Target, a bacterial heavy-metal-associated domain-containing protein: MKKNLLILILFFSSVFSQDSNLEVEKDQLVVEVSGMVCAMCAFGIQEGLSELSFLNEKAYKDDGINIDLDTQMIYIPIDLSKKIDEWEAIQIINDAGYDTVAIYTNFDGNKIEKKTIPKLVG

Starting nanobody, numbered sequentially along the chain: QVQLQESGGGSVQAGGSLRLSCVASGSDFSKLSFDWYRQAPGKQRELVAGISSRGAAGYGDFVKGRFTISRDNAKNTVYLQMDSLKPEDTAVYYCAAFSGRYIRIEDLYWGHGTQVTVSS

Predicted complex (target, then binder):
């Protein structure tokens, strides 16, 4: 035995809260909503969001607007060459009858940014 | 391929109750989400209720607490309990199923429908 090294392993209580498998691409706007529990709900929102001024029309044509009913997340393909007006998406979702909880972006490609959306007062 | 069979429709007096059932086969039931839709003659198909694979439920505005959607994964069955029925609830009721995180109308599986008739 060339080396007898006793390594004292300290237990660090590292609480990495991996609370999400959420992935946000650079060219995505991800919107967290509430009350979206049915296919008809999703279709209505998809139809409204298809008119977004900053929609990536090629990605939309190829893959649509992905919606996850279990996590309440809407994955919007965006065109980074256009002005990204997040409030346009929020208004469409609110007009469809659903609350917007948060918006997630990754414009730098290195960091997911979260914006919590306050409830609108009637 | 998911196959859906509705049952429990029929005729009932206003104020009565019916329980619709939708039995699913051909896929892992626990991973499916389900909607109930209805369509009256000359009207568009409209959402009645939906239930996610995790059991979260939602309802169309006209339901106003009168209907309850539920699921029994052991029986591969989704239920729609309809109470306080009104003549305007008269329609064919359809069960629909879907899976996954990418939802398109062409990806829904549809049952054949069951007639509900509510007389005044």
């Amino acid at each position: 035995m060339k080396k007898n090294l006793l390594i004292l392993i300290l237990f660090f209580s590292s609480v990495f809260s991996q609370d999400s498998n959420l992935e946000v691409e650079k060219d995505q706007l991800v919107v967290e909503v509430s009350g979206m529990v049915c296919a008809m709900c999703a279709f209505g929102i998809q139809e409204g969001l298809s008119e977004l001024s900053f929609l990536n029309e090629k990605a939309y044509k190829d893959d649509g607007i992905n919606i996850d009913l279990d996590t309440q997340m809407i994955y919007i393909p965006i065109d980074l060459s256009k002005k990204i007006d997040e409030w346009e998406a929020i208004q469409i979702i609110n007009d469809a009858g659903y609350d917007t909880v948060a918006i997630y972006t990754n414009f730098d490609g290195n960091k997911i940014e979260k914006k919590t959306i306050p409830k609108l007062v009637g | 391929q998911v196959q859906l069979q509705e049952s429990g429709g029929g005729s009932v007096q206003a104020g009565g109750s019916l329980r619709l059932s939708c039995v699913a086969s051909g896929s892992d039931f626990s991973k499916l989400s389900f909607d109930w839709y209805r369509q009256a003659p000359g009207k568009q198909r409209e959402l009645v209720a939906g239930i996610s694979s995790r059991g979260a439920a939602g309802y169309g505005d006209f339901v106003k607490g009168r209907f309850t959607i539920s699921r029994d994964n052991a029986k591969n069955t989704v239920y729609l309990q309809m109470d306080s029925l009104k003549p305007e609830d008269t329609a064919v009721y359809y069960c629909a199923a879907f899976s996954g995180r990418y939802i398109r109308i062409e990806d829904l599986y549809w049952g054949h429908g069951t007639q509900v008739t509510v007389s005044s």

The target site comprised helical residues Ala39 to Phe43, Gln46 and Asp63, a strand from Asn66 to Asp68, and loop residues Val37, Cys38, Gly64, Ile65 and Leu69 to Thr71. All structures and outcomes came from computation, not experiment. Each design was made from the best one so far, the reference. The first reference was the starting nanobody, which had no reliably modelled pose.

## Design 1

Tyrosine was put in place of Arg54 in CDR2, whose contacts were unknown. Predicted binding was essentially unchanged, and the substitution was dropped. The pose remained uncertain, leaving nothing to interpret.

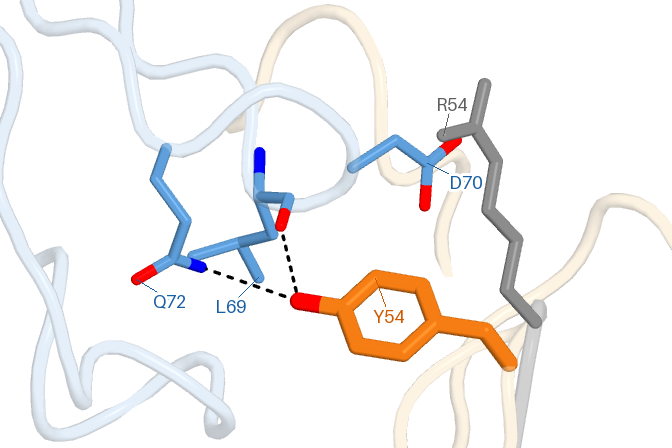
Tyrosine in place of Arg54 near target Leu69, Asp70 and Gln72, with old side chains gray, new ones orange and target residues blue. Only one of the repeated predictions is pictured each time, with dashes for its possible hydrogen bonds; the description keeps to bonds found in a majority of the models.

## Design 2

Isoleucine replaced Asp28 in CDR1, while asparagine, glycine and proline replaced Tyr102, Ile103 and Ile105 in CDR3. None had established contacts. This design was predicted to bind more weakly and was set aside. With no dependable pose, the cause could not be traced.

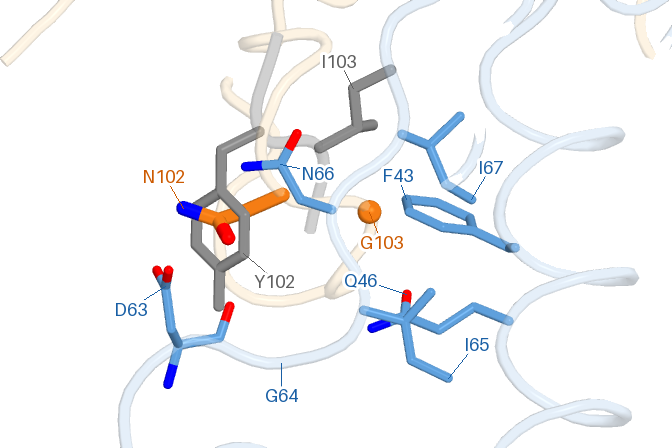
Glycine in place of Ile103 and asparagine in place of Tyr102, with target Phe43, Gln46 and Asp63 to Ile67.

## Design 3

Threonine went in place of Ser52 in CDR2, again without known contacts. The nanobody was predicted to bind more tightly and became the reference. A credible pose emerged, with Thr52 against target Val37. Threonine keeps serine's hydroxyl and adds a methyl group, which probably suited this nonpolar neighbour.

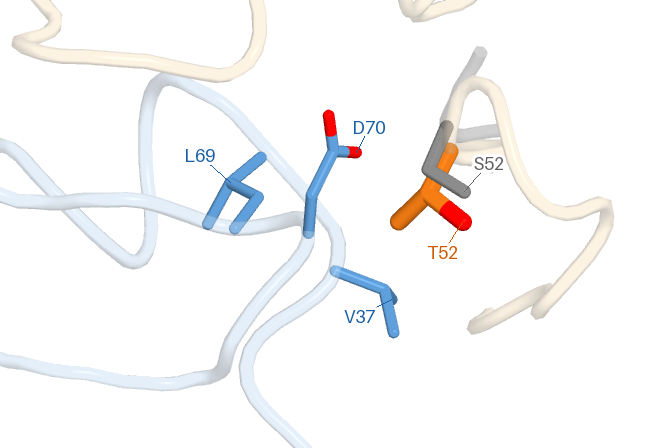
Threonine in place of Ser52, with target Val37, Leu69 and Asp70.

## Design 4

Glutamate was tried in place of Leu108, a CDR3 residue resting on target Ala39 and Phe43. The prediction was for much weaker binding, so leucine stayed. The pose became unreliable, plausibly because a carboxylate is costly to bury against a hydrophobic helix face.

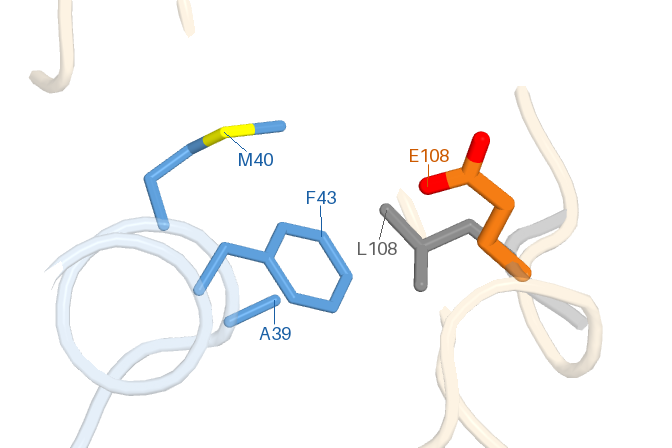
Glutamate in place of Leu108, overlaid on the reference pose with target Ala39, Met40 and Phe43.

## Design 5

CDR3 received prolines in place of Gly100, Ile103 and Ile105, and glutamine in place of Arg101. Gly100 had shared a backbone hydrogen bond with target Leu69, and Arg101 had lain against target Asp68. Both isoleucines had touched target Phe43, with Ile103 also contacting Leu69 and bonding through its backbone to Gln46.

The combination was predicted to bind more tightly and was carried forward. Pro100 kept the backbone bond and added packing on target Asp70, to which Gln101 hydrogen-bonded. Pro103 and Pro105 both met target Phe43, and binder Tyr102 gained contact with target Ile67. The prolines may have stiffened the loop in a suitable shape, though no single substitution could be credited.

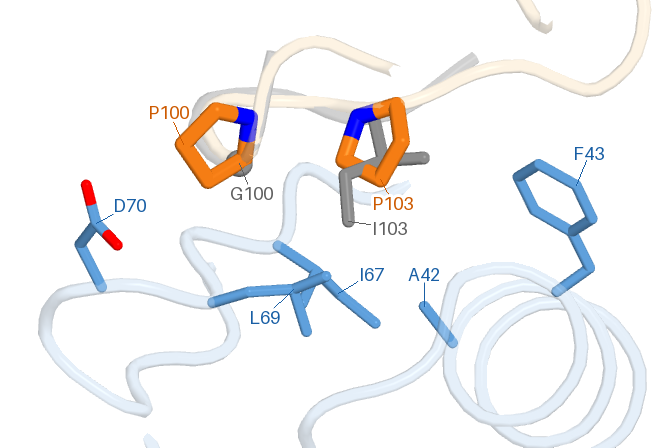
Prolines in place of Ile103 and Gly100, with target Ala42, Phe43, Ile67, Leu69 and Asp70.

## Design 6

Asparagine was placed alone at Tyr102, which had packed against target Asn66 and Ile67 and paired backbones with Ile67. Tighter binding was predicted, making this the reference. Asn102 kept the pairing and the Asn66 contact and added a side-chain hydrogen bond to the Ile67 backbone, although packing by position 102 on Ile67 and by Pro103 on target Phe43 was lost. A small amide apparently suited the exposed strand edge better than a ring. The same substitution had been part of design 2, where its companions or the different background may have masked it.

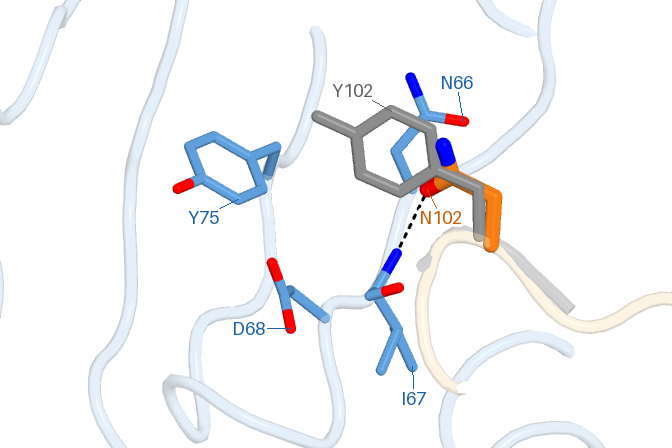
Asparagine in place of Tyr102, with target Asn66, Ile67, Asp68 and Tyr75.

## Design 7

Isoleucine in place of Asp28 was tested by itself, at a CDR1 position with no consistent target contact. The design was predicted to bind about as tightly as the reference, which was retained. Isoleucine found no partner either.

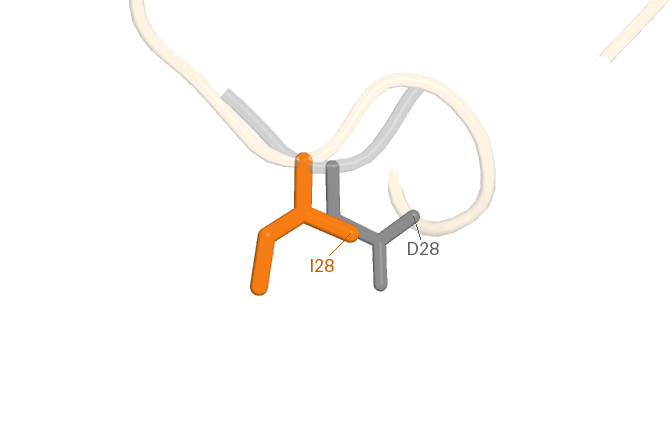
Isoleucine in place of Asp28, with no target residue near enough to draw.

## Design 8

Valine replaced Pro103, which only grazed target Ala42, Phe43, Gln46, Ile67 and Leu69. This version was predicted to bind more weakly, and proline was kept. Val103 packed against target Ala39, Ala42, Phe43 and Leu69, and its backbone bonded to Gln46 and Ile67. However, binder Asn102 lost both bonds to target Ile67, and binder Arg104 lost its bond to target Asn66. The extra packing seemed to come at the cost of the loop's alignment along the strand.

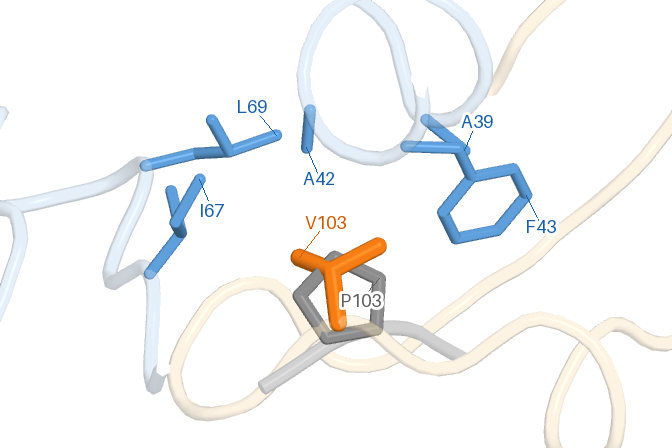
Valine in place of Pro103, with target Ala39, Ala42, Phe43, Ile67 and Leu69.

## Design 9

Tyrosines went in place of Thr52, Ala57 and Pro105, and tryptophan in place of Ala56. Thr52 had packed on target Val37, which both alanines brushed, and Pro105 on target Phe43. Predicted binding became far weaker, and all four were discarded. No trustworthy pose remained. Crowding around target Val37 was a possible cause, but the substitutions were not separated.

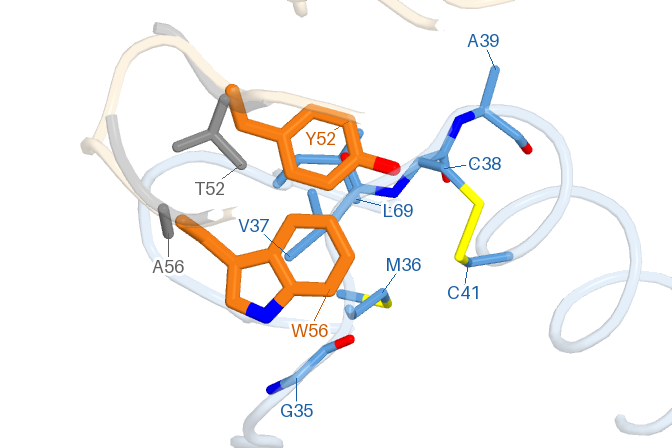
Tyrosine in place of Thr52 and tryptophan in place of Ala56, overlaid on the reference pose with target Gly35 to Ala39, Cys41 and Leu69.

## Design 10

Tyrosine replaced Ser53, leucine replaced Phe98, and phenylalanines replaced Arg104 and Pro105. On the target, Ser53 had hydrogen-bonded to Asp70, and Arg104 to Asn66 and the Asp63 backbone. Phe98 had covered target Cys38, Ala39 and Leu69, and Pro105 had touched Phe43. The design was predicted to bind much more weakly and was rejected. Its pose was unresolved, perhaps partly because phenylalanine cannot supply arginine's side-chain hydrogen bonds.

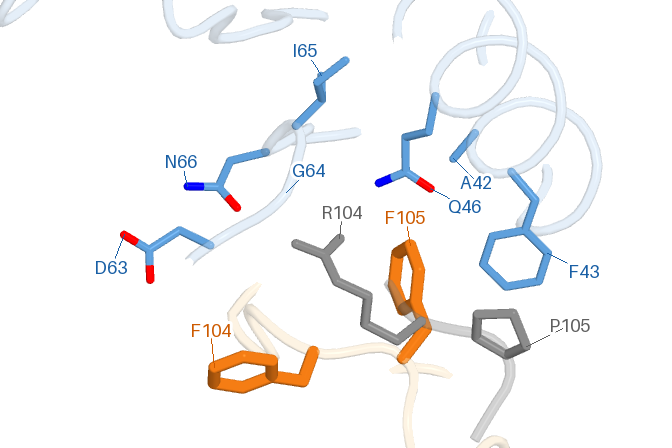
Phenylalanines in place of Arg104 and Pro105, overlaid on the reference pose with target Ala42, Phe43, Gln46 and Asp63 to Asn66.

## Design 11

CDR2 took alanine in place of Gly50, valine in place of Ile51, isoleucine in place of Ala56 and phenylalanine in place of Ala57. All four original residues had only skimmed target Val37. Together the substitutions were predicted to bind more tightly, giving a new reference.

Ala50 packed on target Val37 and Cys38, while the other three stayed peripheral. Binder Thr52 and the Arg54 backbone gained hydrogen bonds to target Asp70, and binder Arg104 gained one to the target's Ile65 backbone. Binder Phe98 lost target Cys38, and binder Gln101 lost its bond to Asp70. CDR2 may have seated more snugly, but the individual contributions were unknown.

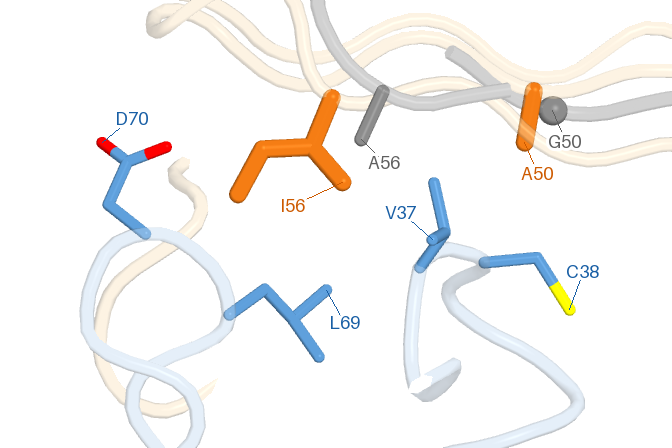
Alanine in place of Gly50 and isoleucine in place of Ala56, with target Val37, Cys38, Leu69 and Asp70.

## Design 12

Arginine was put in place of Ser99, a CDR3 residue lacking a lasting target contact. Predicted binding hardly moved, and serine remained. Arg99 did not engage the target, and the bond from binder Arg104 to target Ile65 disappeared without evident cost.

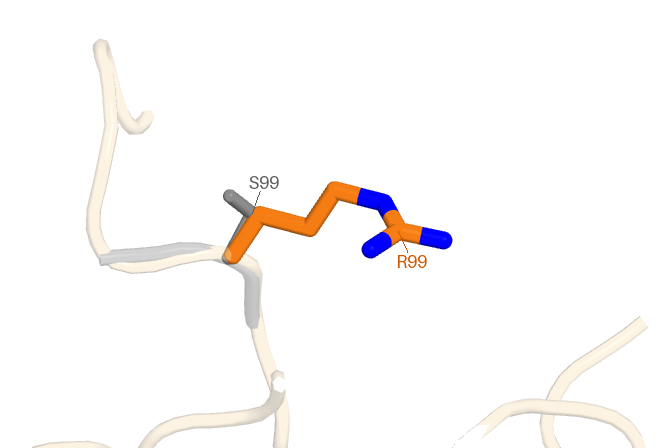
Arginine in place of Ser99, with no target residue within drawing range.

## Design 13

Isoleucine replaced Leu108, which lay on target Ala39 and Phe43. The two were predicted to bind about equally well, so the reference stood. Ile108 touched only Phe43, while binder Trp110 lost target Met40 and binder Arg104 lost target Ile65. Given the glutamate result, hydrophobic character seemed to matter more here than exact shape.

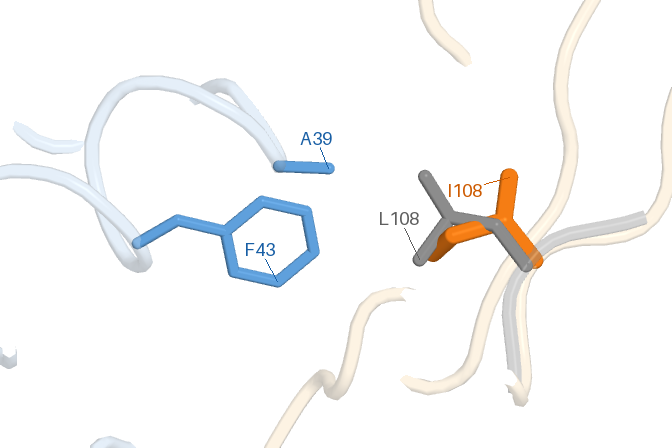
Isoleucine in place of Leu108, with target Ala39 and Phe43.

## Design 14

Tyrosine went in place of Ala50, which sat against target Val37 and Cys38. The nanobody was predicted to bind far more weakly, and alanine was retained. Tyr50 touched only Val37, and binder Thr52 and the Arg54 backbone lost their bonds to target Asp70. Binder Phe98, Gln101 and Pro103 picked up target Cys38, Asp70 and Leu69, respectively, without compensating. The ring probably pushed CDR2 out of a space suited to a small residue.

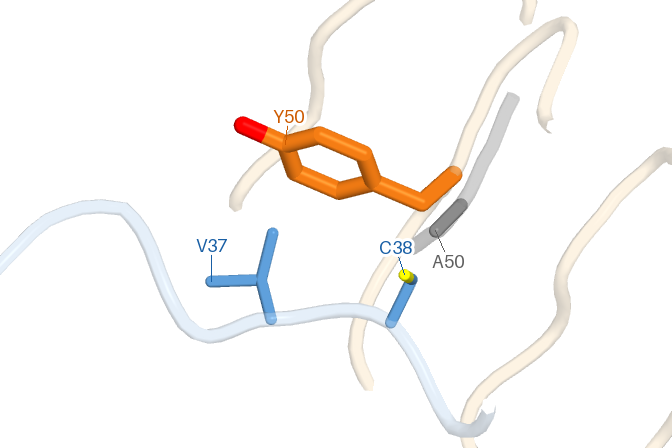
Tyrosine in place of Ala50, with target Val37 and Cys38.

## Design 15

Glutamate replaced Thr52, leucine replaced Ile56, aspartate replaced Phe98 and lysine replaced Pro105. Thr52 had packed on target Val37 and Leu69 and bonded to Asp70, all of which Ile56 lightly touched. Phe98 had rested on target Ala39 and Leu69, and Pro105 on Phe43. Much weaker binding was predicted, and the set was abandoned. The pose could no longer be trusted. Three charges had entered hydrophobic contacts, and Glu52 may also have repelled target Asp70.

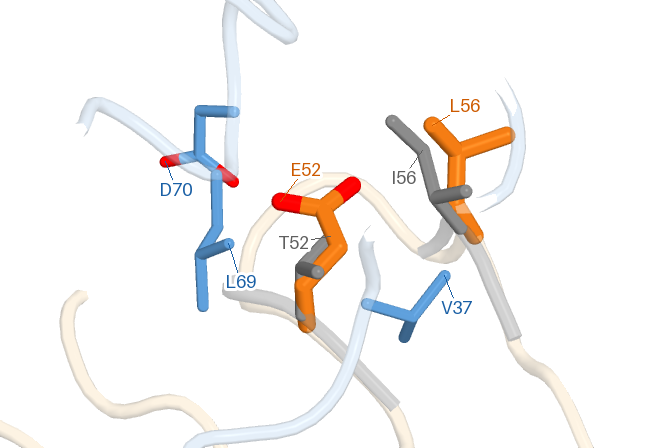
Leucine in place of Ile56 and glutamate in place of Thr52, overlaid on the reference pose with target Val37, Leu69 and Asp70.

## Design 16

Lysine went in place of Val51, serine in place of Thr52, arginine in place of Gly58 and glutamine in place of Leu108. Val51 and Gly58 had grazed target Val37. Thr52 had engaged target Val37, Leu69 and Asp70, and Leu108 target Ala39 and Phe43. This design was predicted to bind far more weakly and was not kept. It had no convincing pose. Losing nonpolar packing at positions 52 and 108 was a likely contributor, consistent with designs 3 and 4.

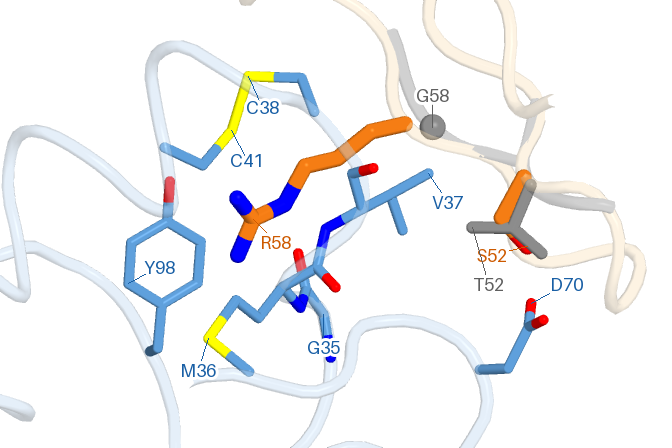
Arginine in place of Gly58 and serine in place of Thr52, overlaid on the reference pose with target Gly35 to Cys38, Cys41, Asp70 and Tyr98.

## What the predictions favored

Design 11 was the best overall, with a confidently modelled interface and far tighter predicted binding than the start.

Its sequence: QVQLQESGGGSVQAGGSLRLSCVASGSDFSKLSFDWYRQAPGKQRELVAAVTSRGIFGYGDFVKGRFTISRDNAKNTVYLQMDSLKPEDTAVYYCAAFSPQNPRPEDLYWGHGTQVTVSS

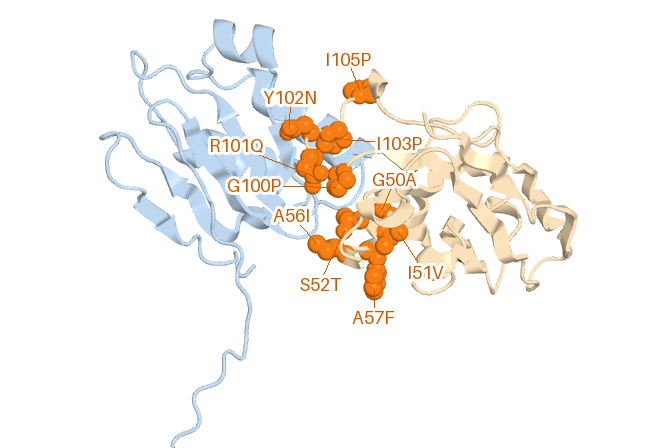
The final complex, with the target pale blue, the binder pale orange and side chains differing from the start as orange spheres.

The predictions favored nonpolar cover for the target's Val37 to Phe43 stretch and Leu69. On the binder, this meant a small residue at 50, threonine at 52, Phe98, Pro105, and leucine or isoleucine at 108. Binder Asp35, Tyr37, Leu47 and Trp110, never varied, also met target Cys38 to Met40.

Along the target's Asp63 to Asp70 stretch, the predictions favored well-placed hydrogen bonds. Binder Pro100 and Asn102 paired with the backbone of target Leu69 and Ile67, supported by proline at 103. Binder Arg104 reached target Asp63, Ile65 and Asn66, while binder Thr52, Ser53 and Arg54 converged on target Asp70.

The predictions argued against bulk at binder position 50, charge at 108, and added packing that displaced the strand pairing. Combinations that put large or charged residues at 52 and 105 also fared poorly, and substitutions at 28 and 99, away from the target, brought no gain.